A phenylalanine on a β-strand, with tyrosines nearby, gave an aromatic character to this site on the endoribonuclease YbeY from Bacteria candidate phyla. The binder was a helical miniprotein of 82 residues. Every structure and binding outcome described here came from computation, not experiment.

Target sequence: MILEISNWSILKKAVSEASFTKGVLENILEKHFFEYNFSSLGIIFVSEQYIRDINSQYRGVDSVTDVLSFGLGTKPFMGEVYICPQYIKNKIHPDFLKEEIIRDVVHGVLHILGYDHKGEFSEKNIQDEMFVKQEDILHNILDEINNRSGKSRRKISKE

Starting binder: QINLEEIFKEFEPELASFDPEKLKKLRELAEELAKILEGDEPSEEAEESVKSEYIQVLISLNEDQRQVVRKIVLRILIAAKQ

In silico complex, binder last:
Amino acid sequence: MILEISNWSILKKAVSEASFTKGVLENILEKHFFEYNFSSLGIIFVSEQYIRDINSQYRGVDSVTDVLSFGLGTKPFMGEVYICPQYIKNKIHPDFLKEEIIRDVVHGVLHILGYDHKGEFSEKNIQDEMFVKQEDILHNILDEINNRSGKSRRKISKE
Amino acid sequence: QINLEEIFKEFEPELASFDPEKLKKLRELAEELAKILEGDEPSEEAEESVKSEYIQVLISLNEDQRQVVRKIVLRILIAAKQ
């Protein structure tokens, strides 16, 4: 699987303090998404204007949004998750901004896995199951991010 | 319905640095993808072919070139929806 994060500088503009690098986050995300058998998974950070343009062209909705996702294949082998960190920052307390961005990454990936054509599928039943799965994956990812950050700071005292 | 020549013309500056063999494979991938998206229901065989071609294109490219390919694929997906 090729997992790549694009436009990291856009993320850094929104998140003033990052406890991890692009490569570390790519490694963690690849580990947690490997089981879904994507050949390629892209996480693309974009401006408010860029995601508004995509939203308008693809969904016919002329507005900014926090996340858009696209999959290819009936069992998807390609996924792309577009995230607008600035839009999330405008809605969320700074202390939760990193968590919310990662939640949107997980949310976008799970939507690709469960997304079909509108109208034939019960969104409520899928949404409940995907929410539970989303929060479990999110907490595991955040725990691993914190462990790697904690490793760089090493225990100074005690035991 | 999907105008691949128009799409590739849109990305001509970004594609100028592509190796001719890699560009040929990308055009072949785009053609097969367009057939699947314009068809009513793709066969399992047709999807496996596109998957194989997509993988081959991506592994042959660097990170910047893969980003260009992703943009082109997105543009094709948008065109298919319109």

The phenylalanine was the target's F70, which formed an aromatic patch with Y82 and Y58. The binder's fourth helix lay across this patch and continued over strands bearing the target's acidic E4 and E80. Its third helix ran beside the target's loop around T74. Each mutant was built on the best design so far, the template, and compared with it.

The first mutant combined Q67L and L77M, both in helix 4, and was predicted to improve binding. At 67, leucine kept the glutamine's faint contact with the target's S6 and N7 and also grazed I44. At 77, methionine settled against the target's F70, which leucine had only brushed. The binder's Y54 and R70 both gained polar contacts with the target's E80, although R70 lost a hydrogen bond to S40. Better hydrophobic fit may have helped, but neither replacement could be credited alone. Both entered the template.

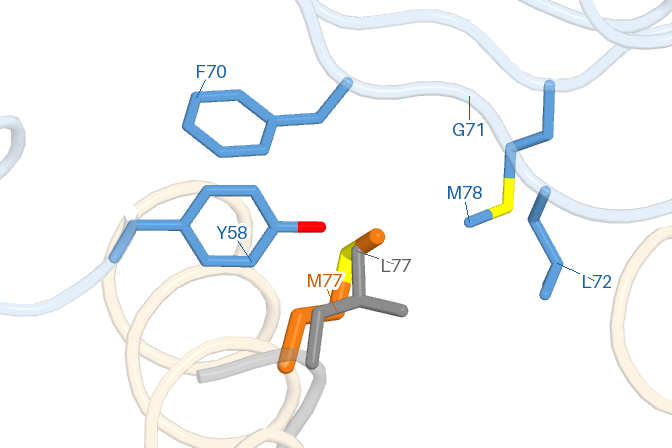
L77M among the target's Y58, F70, G71, L72 and M78, with the old side chain gray, the new one orange and target residues blue. Dashes in these pictures mark polar contacts in a single prediction; the text follows the consensus of the predictions, so the two can differ.

L74Q, also in helix 4, left predicted binding about the same. Leucine had rested on the target's I54, F70 and Y82. Glutamine kept the two rings, gave up I54 and formed a hydrogen bond to the target's Y50. The polar gain perhaps offset the hydrophobic loss, and the template stayed as it was.

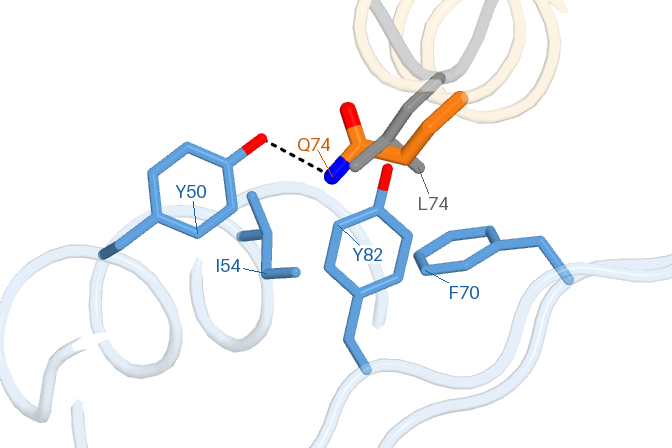
L74Q with the target's Y50, I54, F70 and Y82.

In helix 3, E48Q was predicted to improve binding. The glutamate had made no lasting contact, whereas glutamine lay against the target's P76 and hydrogen-bonded to the backbone of K75. The binder's K51 also reached the target's L72. An amide can donate a hydrogen bond where a carboxylate cannot, which may have suited this loop. Q48 was carried forward.

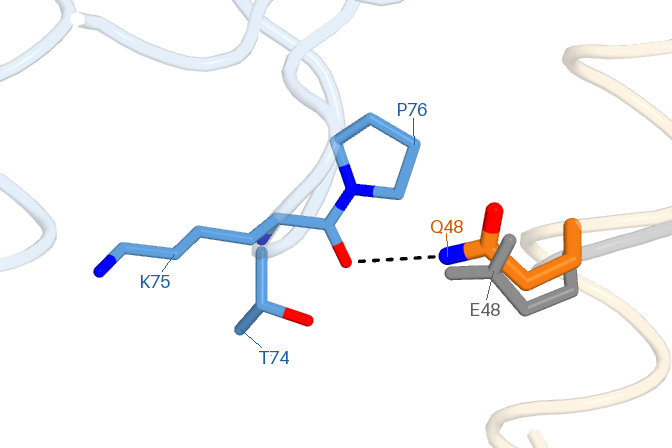
E48Q beside the target's T74, K75 and P76.

Pairing E63Y with M77G in helix 4 was predicted to impair binding severely. The binder's E63 had formed a salt bridge with the target's K22, despite sitting near the like charge of E4, and M77 had lightly touched the target's F70, L72 and M78. The mutant could not be placed reliably, so its contacts were unknown. Losing the salt bridge or loosening the helix with glycine could each have contributed.

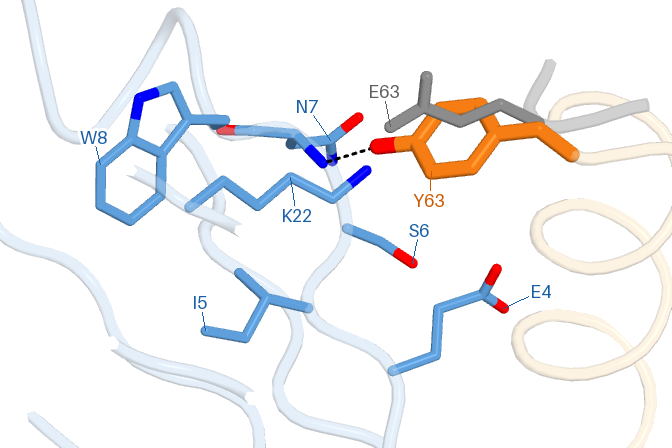
E63Y near the target's E4, S6, N7 and K22.

With L74T, binding was predicted to improve greatly. Like leucine, threonine sat against the target's F70 and Y82; it let go of I54 but added a hydrogen bond to Y82. Elsewhere, the binder's K51 gained a hydrogen bond to the target's T74, and its L67 and R70 closed onto the target's I44 and G42, respectively. A compact side chain with both a methyl and a hydroxyl may have let the helix seat more closely while satisfying the tyrosine. This mutant became the template.

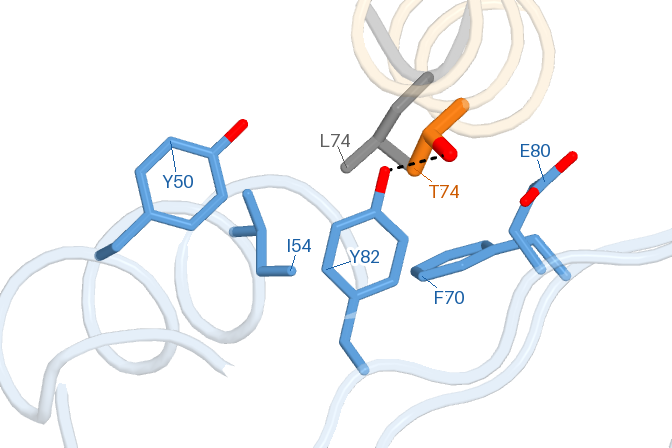
L74T with the target's Y50, I54, F70, E80 and Y82.

Y54M in helix 3 and K81Y in helix 4 together made little difference to predicted binding. Methionine at 54 kept contact with the target's M78 but lost the tyrosine's contact with S40 and its hydrogen bond to E80. Tyrosine at 81 leaned on the target's Y58, as lysine had. New contacts from the binder's V50 to M78 and from its R70 to S40 may have compensated. Neither replacement was kept.

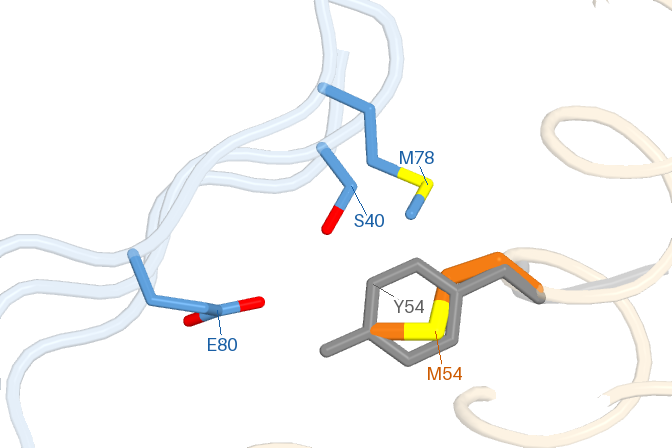
Y54M with the target's S40, M78 and E80.

A mutant carrying L37S in helix 2 and L67R in helix 4 was predicted to impair binding sharply. Serine lost the leucine's slight contact with the target's L72. Arginine at 67 left the target's I44 to lie against S6 and hydrogen-bond to N7. Those polar contacts may have been a poor exchange for hydrophobic cover, though serine could also have weakened the binder's own packing.

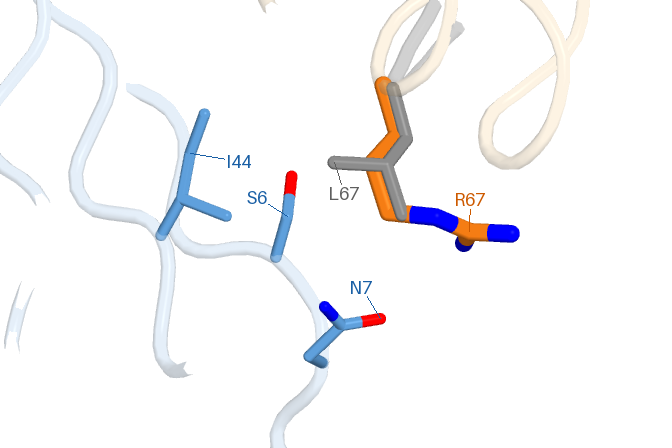
L67R with the target's S6, N7 and I44.

The reversion Q48E had no clear effect on predicted binding. In this template the glutamine only skimmed the target's K75 and P76, and glutamate again made no persistent contact. The earlier advantage of Q48 therefore seemed to depend on its setting. Glutamine stayed in the template.

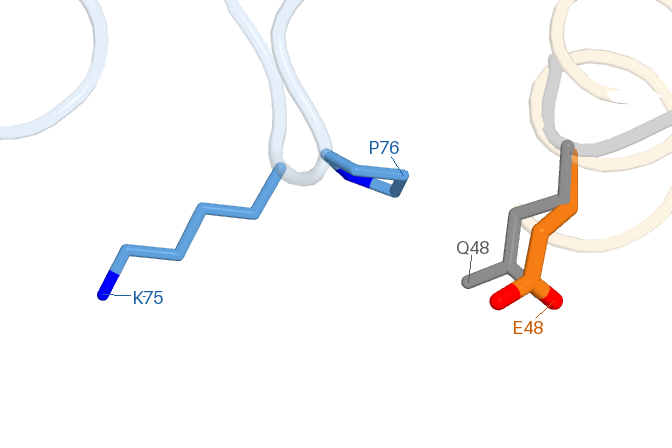
Q48E beside the target's K75 and P76.

L37M together with L67E was predicted to impair binding. Methionine preserved the faint contact with the target's L72, while glutamate, like arginine before it, abandoned the target's I44 for S6 and a hydrogen bond to N7. Opposite charges at 67 had now given the same shift and both accompanied a setback. That suggested a preference for a hydrophobic residue there, although position 37 had changed each time.

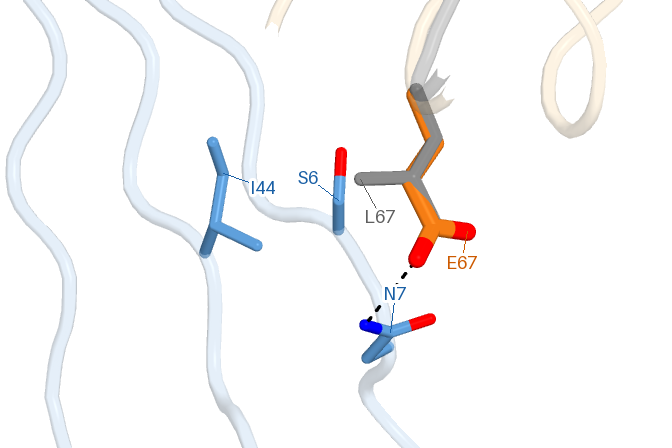
L67E with the target's S6, N7 and I44.

For R70N, in helix 4, the prediction was strongly impaired binding. The arginine had formed salt bridges with the target's E4 and E80 while lying along G42, I44 and E80. Asparagine still touched I44 and E80 and kept a backbone hydrogen bond to the target's Y82, but both salt bridges vanished. So did the bond between the binder's K51 and the target's T74. A short, neutral side chain apparently could not serve the two carboxylates.

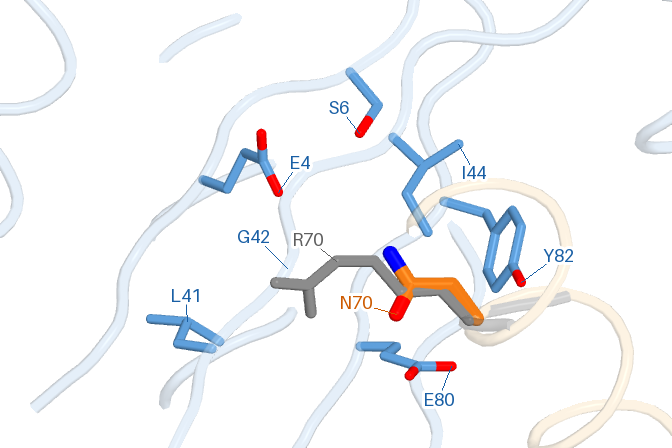
R70N with the target's E4, G42, I44, E80 and Y82.

Q48L with R70Y was also predicted to impair binding heavily. Leucine at 48 made firmer contact with the target's P76 than glutamine had. Tyrosine at 70 retained contact with the target's I44 and E80 and was long enough to hydrogen-bond to E4, but it could form neither salt bridge. Reach without charge seemed insufficient, though the leucine's share in the result was unknown.

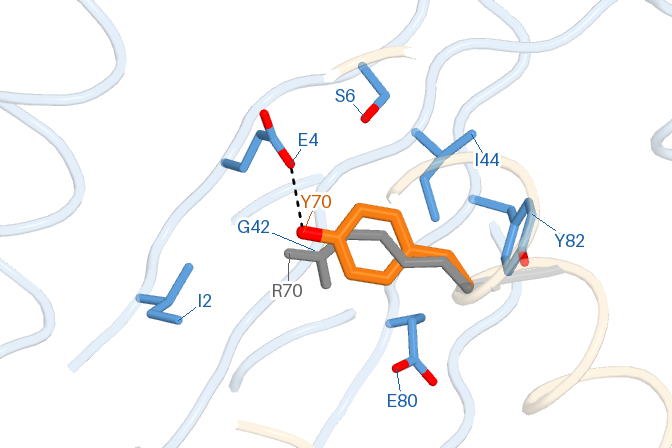
R70Y with the target's E4, G42, I44, E80 and Y82.

Combining R70L and V73S in helix 4 was predicted to impair binding drastically. The replacements removed the arginine that bridged the target's E4 and E80 and a valine that just reached its M78. No dependable binding arrangement emerged, so there were no new contacts to interpret. The lost charge was a plausible cause, but this mutant could not separate the two changes.

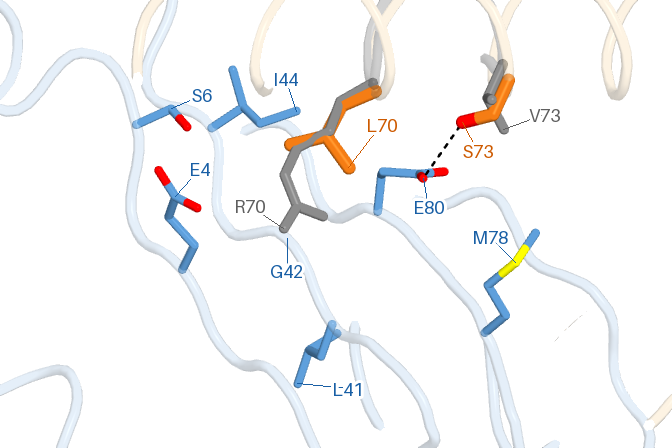
R70L and V73S with the target's E4, I44, M78 and E80.

T74R, accompanied by Q82L at the binder's C-terminus, was predicted to impair binding. Arginine kept the threonine's contacts with the target's F70 and Y82, including the hydrogen bond, and added contact with I54 and a bond to Y50. Leucine at 82 lost the glutamine's hydrogen bond to the backbone of the target's Q57. The extra contacts at 74 did not explain the decline, which might have reflected the arginine's bulk or the lost terminal bond.

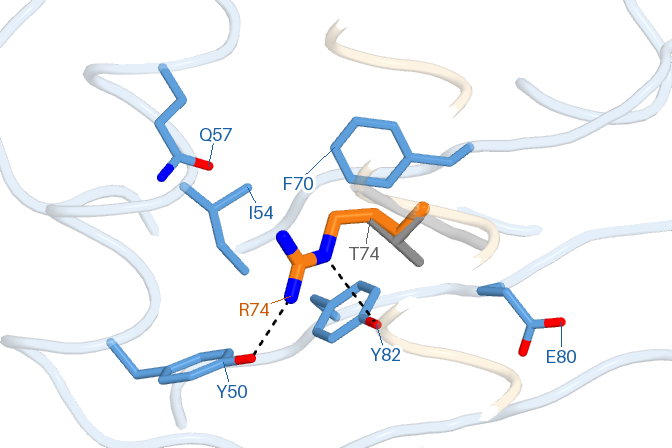
T74R with the target's Y50, I54, F70 and Y82.

On its own, R70L was predicted to impair binding markedly. Leucine still met the target's I44 and E80 but lost both salt bridges and the backbone hydrogen bond to Y82, and the binder's L67 slipped off I44. A new hydrogen bond from the binder's T74 to E80 did not make up the difference. Hydrophobic contact alone appeared inadequate between these acidic residues.

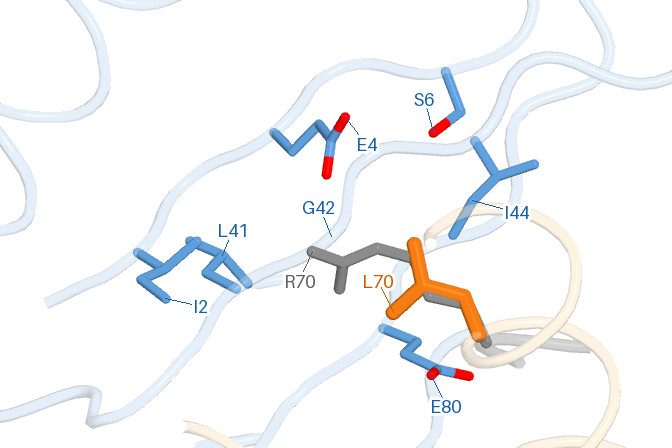
R70L with the target's E4, G42, I44 and E80.

One helical turn away, R66Y was predicted to impair binding substantially. Tyrosine lay against the target's E4 as arginine had, but without the salt bridge, and the binder's L67 again lost its hold on the target's I44. Since R70 was still present, the result suggested that this acidic region favored both positive charges.

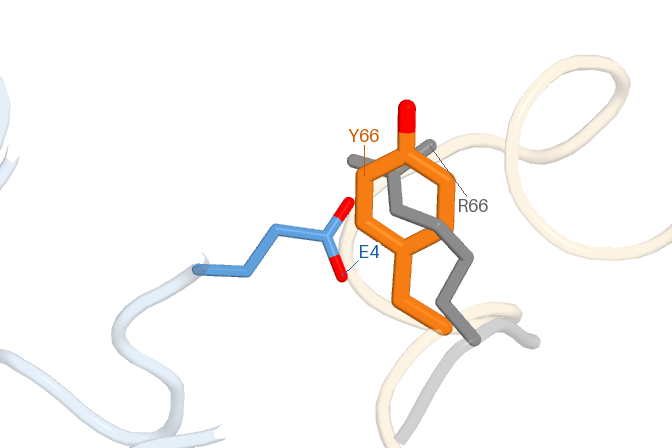
R66Y with the target's E4.

K51L in helix 3, combined with R70Q, brought a large predicted impairment of binding. The lysine had rested on the target's L72, P76 and M78, hydrogen-bonding to the backbone at T74 and P76 and to the T74 side chain. Leucine held none of these contacts, and the binder's E47 also lost its bond to that threonine. Glutamine at 70 touched the target's I44 and E80 but formed no salt bridges. Either loss could have been costly.

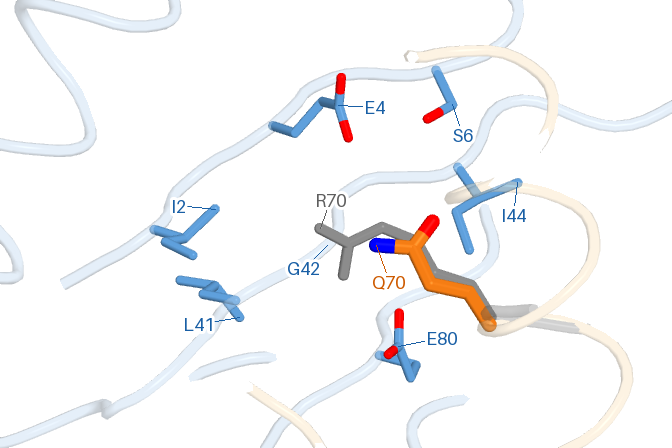
R70Q with the target's E4, G42, I44 and E80.

The single replacement K51P was predicted to impair binding severely. Proline made no sustained contact, forfeiting the lysine's whole network with the target's loop. The binder's V50 and Y54 gained contact with the target's L72, but its Y54, I55 and M77 lost the target's S40, I2 and G71, respectively. Proline may also have distorted helix 3, so the lysine's own contribution could not be isolated.

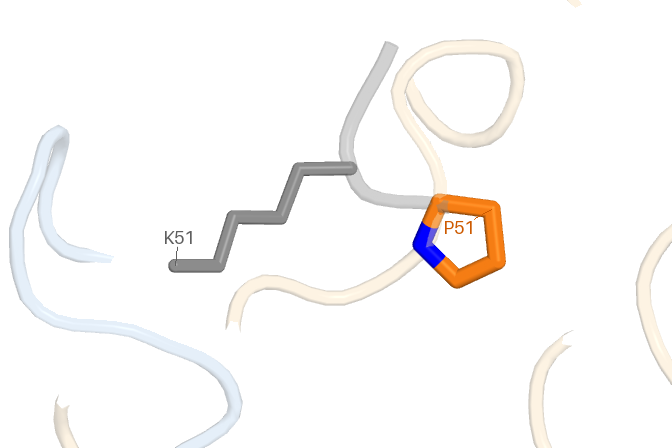
K51P, with the old binder laid onto the new pose and no target residue near enough to be drawn.

The best design overall was the L74T mutant, which also carried E48Q, Q67L and L77M. It was predicted to bind far better than the starting binder, with a confidently modelled interface.

Final binder: QINLEEIFKEFEPELASFDPEKLKKLRELAEELAKILEGDEPSEEAEQSVKSEYIQVLISLNEDQRLVVRKIVTRIMIAAKQ

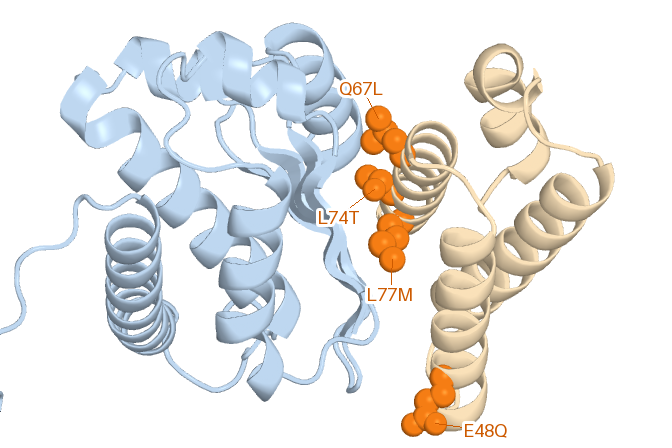
The final complex, with the target pale blue, the binder pale orange and side chains that differ from the start as orange spheres.

Taken together, the predictions favored arginines at binder positions 66 and 70, facing the target's E4 and E80; every mutant that neutralized either fared far worse. At 74 they favored a small, hydroxyl-bearing threonine against the target's F70 and Y82, and longer side chains there showed no advantage. At 51 they favored lysine, whose chain and amino group both engaged the target's loop.

With less certainty, they favored hydrophobic residues at binder positions 67 and 77, covering the target's I44 and F70. Glutamine at 48 helped in only one setting, and positions 54 and 81 tolerated a joint change. The predictions argued against a charge at 67 and against proline or glycine in the contacting helices, although most of that evidence came from paired replacements.